# Mutating an antibody Fv against a zinc ribbon domain-containing protein

The target, a zinc ribbon domain-containing protein from Gemmatimonadota: MSDLIGHCPNCQTSIRSDHPYAWCSKCGAPLPAELKAGLNLPATAKPVERKITGPQVGFRVFSSGMLSWEELFADAARFASSVGRDQLINISHSEDDNEGVVTVWYWR

The starting Fv: VH: EVQLVESGGDLVKPGGSLKLSCAASRFLMAVYWFSWVRQTPDKRLEWVATISNNYDYIYYPDSVKGRFTISRDNAKNTLYLQMSSLRSEDTAMYYCARVRSAYLDYWGQGTSVTVSS VL: DVVMTQTPLSLPVSLGDQASISCRSSQSLLTSEGYSVLHWYLQKPGQSPKVLMYKATKRASGVSDRFSGSGSGTDFTLKISRVEAEDLGVYFCSQSLNKNITFGAGTKLELK

Predicted complex (target, then binder):
């Protein structure tokens, strides 16, 4: 029977001493050092493809459309702020001559 | 190439309802805003609704506000216009159009709506 | 609501002529970002409108450099340096200030 080491800080899934990865198998979040210290991770193992349940990274797309670029960036910033610093992954921007697109990527 | 195809136009009586569809193909609607624009029998163009790519913004002129509802289903790549309390002055060819940087860069072929007794 | 006035309503031409179409708005279309939200569309016979020019002076993709747009604020002009048969149709100006869209009545470019 494996010992309980702790819980994933992102999704609260139990992490036990026989857990084979440096990340949570449920949400994919990296495990903190104190949880990793309780694991016997293979030193040379390449990642084994494990079933990961459900998509854990979300995104929301903001397009300029009828908005000014100032309005577009303000909307994206408001949404990114509402997601929270711990959940925010990235804010990406792409554009052509006149259309701007901002994508906010985050942990669900 | 980009395609927009409207459907659902019909002959209806005053006070009736009708739902128009616009199917987009060869591009993803989810990154674009869309508008409905109608062309009345005298050939004038009249804007009737706009919806943002992510559902956050919806705009109407006063002439249709409260009677028309624009909606979209990004998973089905489809835009809709629900029209109710139809009047004879709503008789027109209805176009869906893709918004780009505040202008309408692609227009569909149109679907005809006739409101008469 | 911004009223868009086009002149002339009908513009008879011969092929090869220069042509000029005027559009005037009841309010300034100049944004704080320094461009005017004035656009031109061409509707050829039996077709839906297609974008021709945007933000007063910029040509849409695939539009011939025979077309040029000018103006700022309230007065705008579309010019065609040499009219070809494919240019015939109805030209509409349009504004998109404040997320509200209005169109001019159209200018029909037709052969004499």
């Amino acid at each position: 029977m494996s010992d309980l080491i702790g819980h994933c800080p992102n999704c609260q899934t139990s992490i036990r001493s026989d857990h084979p990865y440096a990340w949570c198998s449920k949400c994919g979040a990296p495990l903190p050092a104190e949880l990793k210290a309780g694991l016997n991770l293979p030193a040379t193992a390449k990642p084994v493809e494990r079933k990961i349940t459900g998509p854990q990274v979300g995104f929301r797309v903001f397009s300029s459309g009828m908005l000014s670029w100032e309005e577009l960036f303000a909307d994206a910033a408001r949404f990114a702020s509402s997601v929270g610093r711990d959940q925010l992954i990235n804010i990406s921007h792409s554009e052509d001559d006149n259309e701007g697109v901002v994508t906010v990527w985050y942990w669900r | 190439e980009v395609q927009l195809v409207e459907s659902g136009g019909d002959l209806v009586k005053p006070g009736g309802s009708l739902k128009l569809s616009c199917a987009a193909s060869r591009f993803l609607m989810a990154v674009y805003w869309f508008s409905w624009v109608r062309q009345t029998p005298d050939k004038r163009l009249e804007w009737v609704a706009t919806i943002s790519n992510n559902y956050d913004y919806i705009y109407y002129p006063d002439s249709v506000k409260g009677r028309f509802t624009i909606s979209r289903d990004n998973a089905k790549n489809t835009l809709y216009l629900q029209m109710s309390s139809l009047r004879s002055e709503d008789t027109a060819m209805y176009y869906c159009a893709r918004v780009r940087s505040a202008y309408l860069d692609y227009w569909g072929q149109g679907t005809s709506v006739t409101v008469s007794s | 609501d911004v009223v868009m006035t086009q002149t002339p309503l009908s513009l008879p031409v011969s092929l090869g002529d220069q042509a000029s179409i005027s559009c005037r708005s009841s309010q300034s279309l100049l944004t704080s970002e320094g461009y005017s939200v004035l656009h031109w569309y061409l509707q050829k016979p039996g077709q839906s409108p297609k974008v021709l020019m945007y933000k007063a002076t910029k040509r849409a993709s695939g539009v011939s450099d025979r077309f040029s747009g000018s103006g700022s604020g309230t007065d705008f002009t579309l010019k065609i340096s040499r009219v070809e048969a494919e240019d015939l149709g109805v030209y509409f100006c349009s504004q998109s200030l404040n997320k509200n869209i209005t169109f001019g009545a159209g200018t029909k470019l037709e052969l004499k």

The site centers on target residues Phe59 to Trp69, where a strand runs into a loop carrying Gly65, Met66 and Leu67. Helical Glu71 and Asp75 lie nearby, as do Asp96, Asn98 and Glu99. Numbering is sequential along each chain, not a standard antibody scheme. All structures and outcomes here are computed rather than measured, so real binding may differ.

## Heavy-chain Val31Leu, Val99Ile and Ala102His

The thing to know about this trio is that it is predicted to strengthen the interaction with the target. In CDR-H3, His102 keeps alanine's backbone hydrogen bond to target Gly65, while adding contact with Met66 and Leu67 and a hydrogen bond to the Leu67 backbone. Leu31 and Ile99 repeat the valines' contacts. Histidine's reach is the likeliest explanation, though it isn't tested alone. This design becomes the current lead.

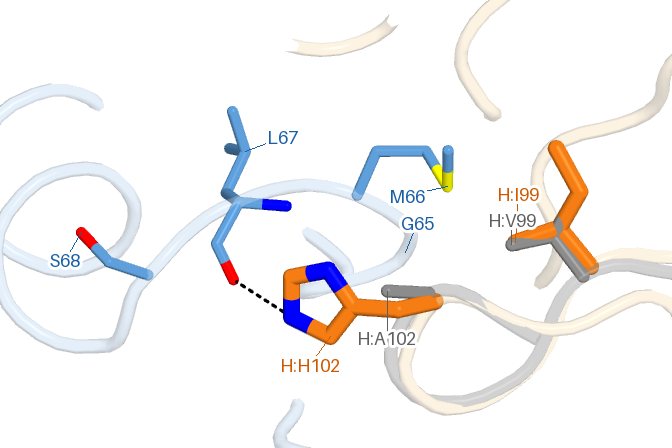
Heavy-chain Ala102His and Val99Ile beside target Gly65 to Ser68, with old side chains gray, new ones orange and target residues blue. Each close-up shows one of several predicted models, with close polar atoms joined by dashes; the text goes by what most predictions agree on, which may be fewer bonds.

## Heavy-chain Asn53Leu, Arg100Tyr and Ser101Lys

This variant is predicted to bind far less strongly than the current lead. Leu53 in CDR-H2 still touches target Val61 and Ser63 but cannot hydrogen-bond to their backbone as asparagine does. Tyr100 reduces a salt bridge with target Asp96 to a hydrogen bond. Lys101 adds contact with target Glu99, apparently too little to compensate.

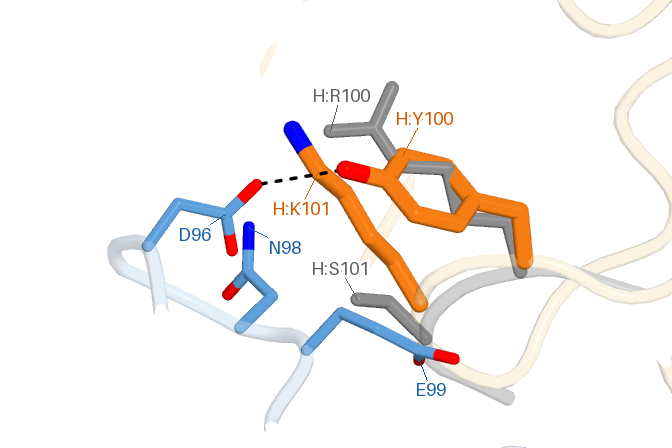
Heavy-chain Ser101Lys and Arg100Tyr with target Asp96, Asn98 and Glu99.

## Heavy-chain Ile99Leu and Ser101Asp

Next to the current lead, this pair is expected to bind worse. Leu99 keeps target Met66 but loses Gly65. Asp101 retains serine's contacts and gains a backbone hydrogen bond to target Gly65. Its charge may be unwelcome near target Glu99, but the contacts don't clearly explain the drop.

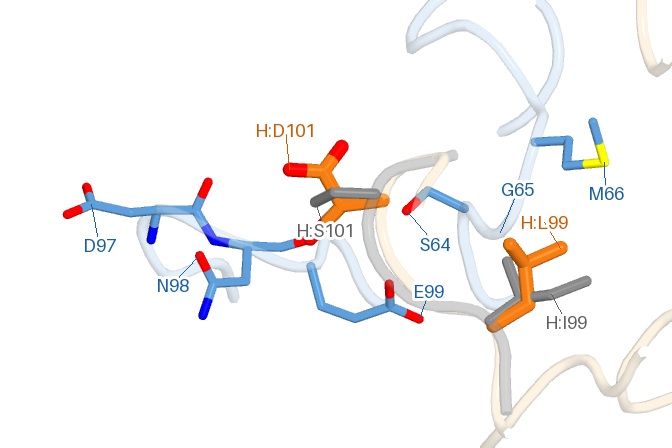
Heavy-chain Ser101Asp and Ile99Leu with target Gly65, Met66, Asn98 and Glu99.

## Heavy-chain Asp56Met, Ile99Leu and Ser101Gln

These mutations weaken the predicted interaction. Met56 in CDR-H2 trades the salt bridge to target Arg60 for contact with Phe62, and Gln101 moves from target Asn98 to Ser64. Leu99 keeps both of isoleucine's partners this time. Heavy-chain Asn53 also loses its hold on target Ser63, so the polar losses may outweigh the new packing.

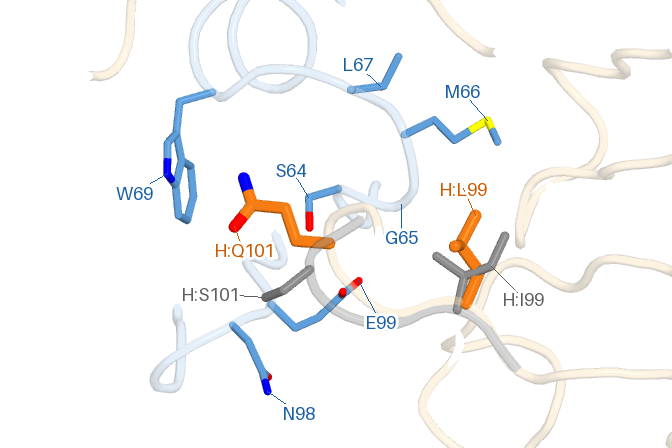
Heavy-chain Ser101Gln and Ile99Leu with target Ser64, Gly65, Met66 and Asn98.

## Heavy-chain Asp56Trp with light-chain Glu33Tyr and Ser96Val

Modelled binding is far weaker than for the current lead. Trp56 lies against target Phe62, Asp75 and Phe79, giving up the Arg60 salt bridge. Tyr33 in CDR-L1 swaps a hydrogen bond to the target Trp69 backbone for one to Glu70, and Val96 makes fuller contact with target Met66. Extra hydrophobic surface again seems a poor exchange for the original polar pairings.

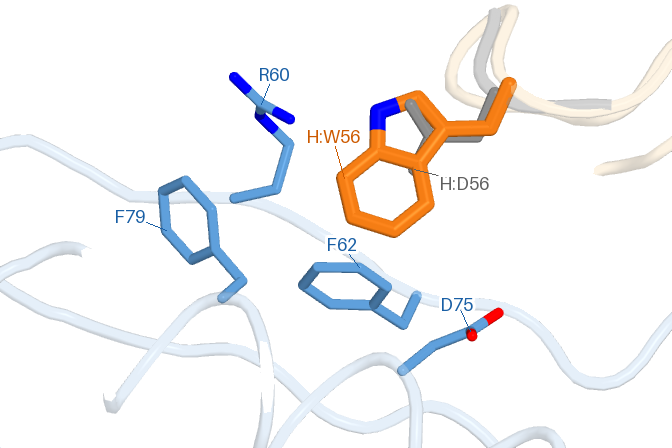
Heavy-chain Asp56Trp with target Arg60, Phe62, Asp75 and Phe79.

## Heavy-chain Asp56Glu with light-chain Lys58Gln

Compared with the current lead, this variant is predicted to bind worse. Glu56 preserves the bridge to target Arg60, but its longer side chain brings negative charge close to target Asp75, a plausible source of repulsion. Heavy-chain Asn54 loses its backbone hydrogen bond to Arg60. Gln58 gives up only a glancing contact with target Asn98.

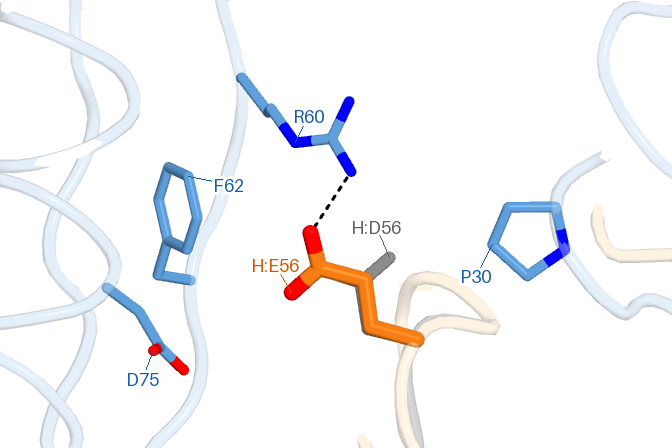
Heavy-chain Asp56Glu with target Arg60, Phe62 and Asp75.

## Heavy-chain Ala30Leu with light-chain Asn100Thr

This pair strengthens the computed interaction. Neither original residue touches the target consistently. Leu30 in CDR-H1 now reaches target Val61, a natural hydrophobic partner, while Thr100 in CDR-L3 just brushes target Met66. The leucine looks the more useful, although the two aren't separated. Both carry forward into the new lead.

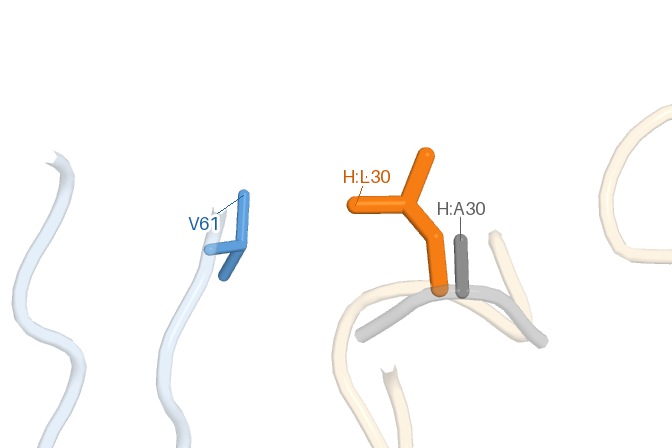
Heavy-chain Ala30Leu with target Val61.

## Heavy-chain Trp33Val and Tyr57His with light-chain Tyr54Gln

This variant is expected to bind much less strongly than the current lead. Trp33 hydrogen-bonds to target Ser63 and covers Gly65, Met66 and Leu67, whereas valine reaches only Gly65. His57 keeps the hydrogen bond to target Asp75 but loses Leu67. Gln54 still hydrogen-bonds to target Asn98, without tyrosine's packing. Shrinking or removing these rings probably strips too much surface, and the heavy-chain Asp56 salt bridge disappears too.

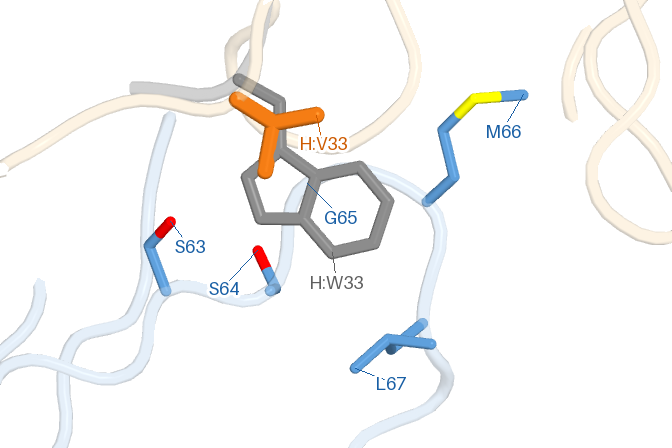
Heavy-chain Trp33Val with target Ser63 to Leu67.

## Heavy-chain Asp56Pro with light-chain Tyr54Leu

Against the current lead, predicted binding is far worse. Pro56 makes no lasting target contact, so the Arg60 bridge is gone, and proline may also strain CDR-H2. Leu54, in the framework, lacks tyrosine's hydroxyl and only grazes target Asn98 instead of hydrogen-bonding to it.

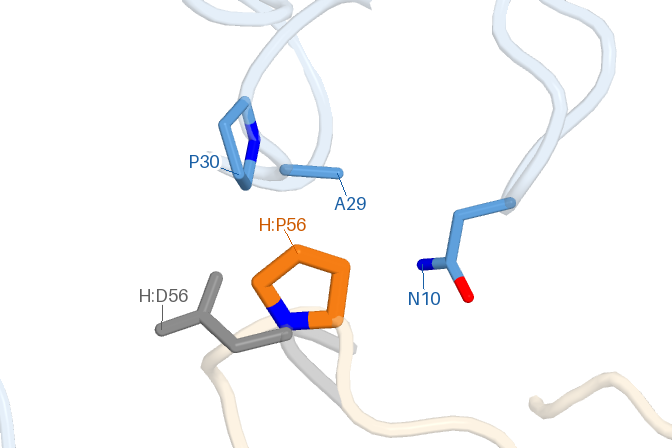
Heavy-chain Asp56Pro with target Asn10, Ala29 and Pro30.

## Heavy-chain Asp56Glu and His102Ala with light-chain Lys99Ala

Together these greatly weaken the modelled interaction. Glu56 again approaches target Asp75, now without the Arg60 bridge. Ala102 keeps the backbone bond to target Gly65 but loses Met66 and Leu67. Ala99 in CDR-L3 forfeits lysine's salt bridge to target Glu71 and most of its Met66 contact. Each loss could contribute.

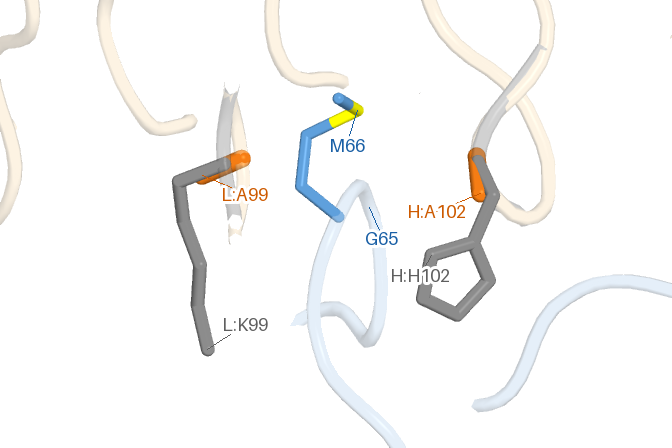
Heavy-chain His102Ala and light-chain Lys99Ala with target Gly65 and Met66.

## Heavy-chain Asn54Asp and Arg100Lys

This variant is predicted to bind less strongly than the current lead. Asp54 gains a salt bridge to target Arg60 but loses asparagine's hydrogen bonds with Arg60 and Val61. Lys100 still touches target Asn98 and Glu99, yet misses the Asp96 bridge. Charge alone seems insufficient there, perhaps because arginine's longer, forked tip reaches the carboxylate better.

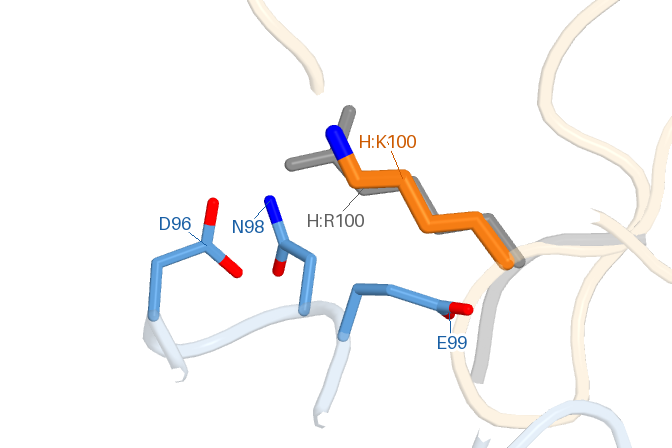
Heavy-chain Arg100Lys with target Asp96, Asn98 and Glu99.

## Heavy-chain Leu31Phe, Asn54Pro and Tyr103Gln

Set beside the current lead, this trio is expected to bind far worse. Phe31 adds contact with target Val61, and Gln103 drops a marginal one with target Asn98. Pro54 rests against target Arg60, Val61 and Phe62 but, having no NH to donate, loses asparagine's hydrogen bonds. The heavy-chain Asp56 bridge also breaks, suggesting a disturbed CDR-H2.

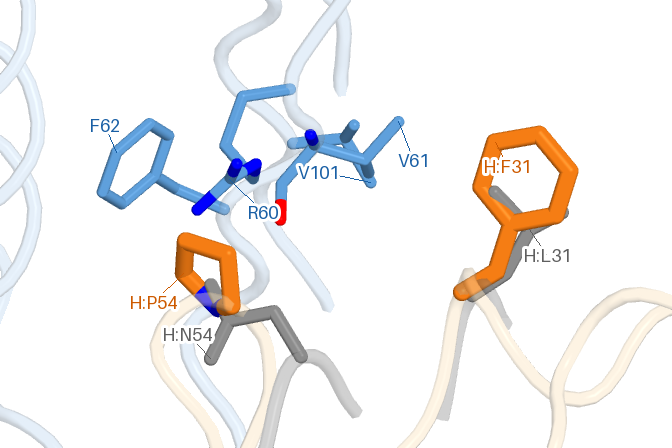
Heavy-chain Leu31Phe and Asn54Pro with target Arg60, Val61, Phe62 and Val101.

## Heavy-chain Tyr55Glu with light-chain Thr31Phe and Leu97Ile

These mutations strengthen the predicted interaction. Phe31 in CDR-L1 lays its ring against target Leu67 and Ser68, where threonine has no regular contact. Positions 55 and 97 have no consistent target contact before or after. The ring is therefore the most visible explanation, though indirect effects remain possible. All three join the current lead.

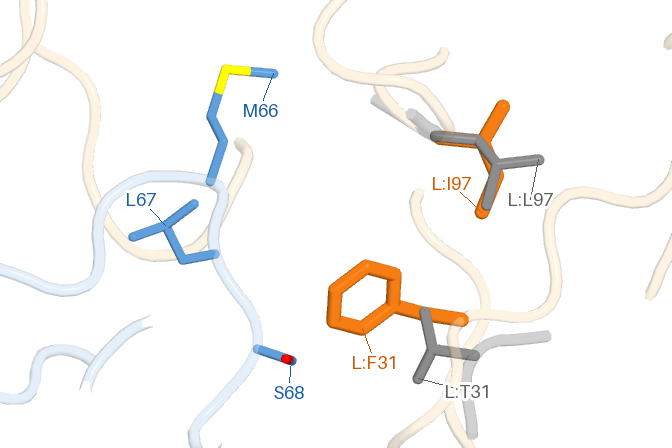
Light-chain Thr31Phe and Leu97Ile with target Met66, Leu67 and Ser68.

## Heavy-chain Leu30Tyr and Asn54Gln with light-chain Thr100Asp

Computed binding is much weaker than for the current lead, and the pose shifts. Tyr30 still meets target Val61, while Asp100 loses a faint contact with target Met66. Gln54 keeps the hydrogen bond to the Val61 backbone but not the one to target Arg60, and heavy-chain Asn53 loses its backbone-directed bond to target Ser63. The larger side chains may push these loops out of register.

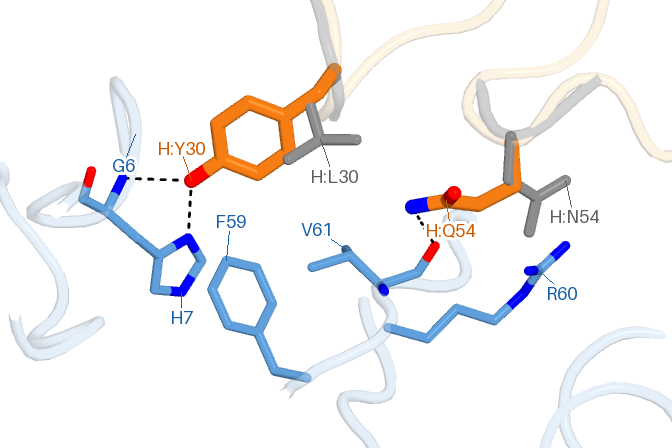
Heavy-chain Asn54Gln and Leu30Tyr with target Phe59, Arg60 and Val61.

## Heavy-chain Leu31Tyr and Asn53Met with light-chain Ser32Glu

Next to the current lead, this variant is predicted to bind far worse. Tyr31 adds contact with target Val61 and Val101. Met53 lies along target Val61 to Ser63 but, like leucine earlier, cannot supply asparagine's hydrogen bonds. Glu32 gains a hydrogen bond to target Ser68 while sitting near the like-charged Glu71. Lost bonds and repulsion probably outweigh the gains.

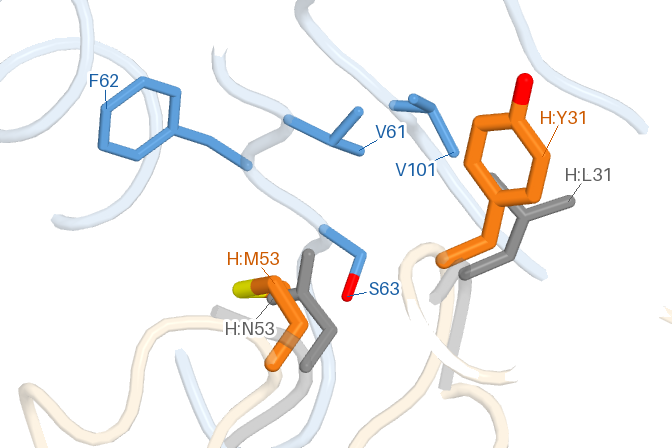
Heavy-chain Leu31Tyr and Asn53Met with target Val61, Phe62, Ser63 and Val101.

## The final design

The best design overall carries heavy-chain Ala30Leu, Val31Leu, Tyr55Glu, Val99Ile and Ala102His, plus light-chain Thr31Phe, Leu97Ile and Asn100Thr. It is predicted to bind far better than the start, with a confidently modelled interface.

Final sequence: VH: EVQLVESGGDLVKPGGSLKLSCAASRFLMLLYWFSWVRQTPDKRLEWVATISNNEDYIYYPDSVKGRFTISRDNAKNTLYLQMSSLRSEDTAMYYCARIRSHYLDYWGQGTSVTVSS VL: DVVMTQTPLSLPVSLGDQASISCRSSQSLLFSEGYSVLHWYLQKPGQSPKVLMYKATKRASGVSDRFSGSGSGTDFTLKISRVEAEDLGVYFCSQSINKTITFGAGTKLELK

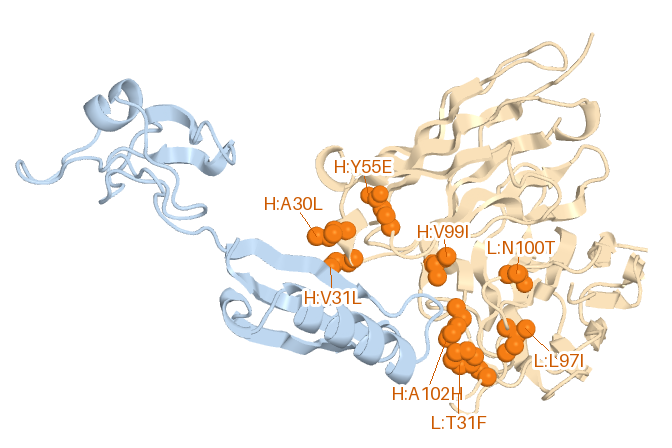
The final complex, with the target pale blue, the binder pale orange and mutated side chains as orange spheres.

## What this target wants

Since mutations always come in groups, these preferences are inferences. Along the target's Arg60 to Ser63 strand, the predictions favor short polar side chains: heavy-chain Asn53 and Asn54 for hydrogen bonding, and Asp56 to pair with Arg60. They also favor keeping heavy-chain Arg100 opposite target Asp96, light-chain Lys99 opposite Glu71, heavy-chain Tyr57 on Asp75 and a small heavy-chain Ser101 beside Asn98.

Around target Gly65 to Ser68, they favor rings and hydrophobic bulk, supplied by heavy-chain Trp33, Ile99 and His102 and light-chain Phe31. Heavy-chain Leu30 suits target Val61.

Predicted gains come from adding contact while leaving the polar pairings intact. Avoid trading those pairings for hydrophobic packing, putting proline in CDR-H2, shrinking the interface aromatics, or pushing extra negative charge toward target Glu71 and Asp75.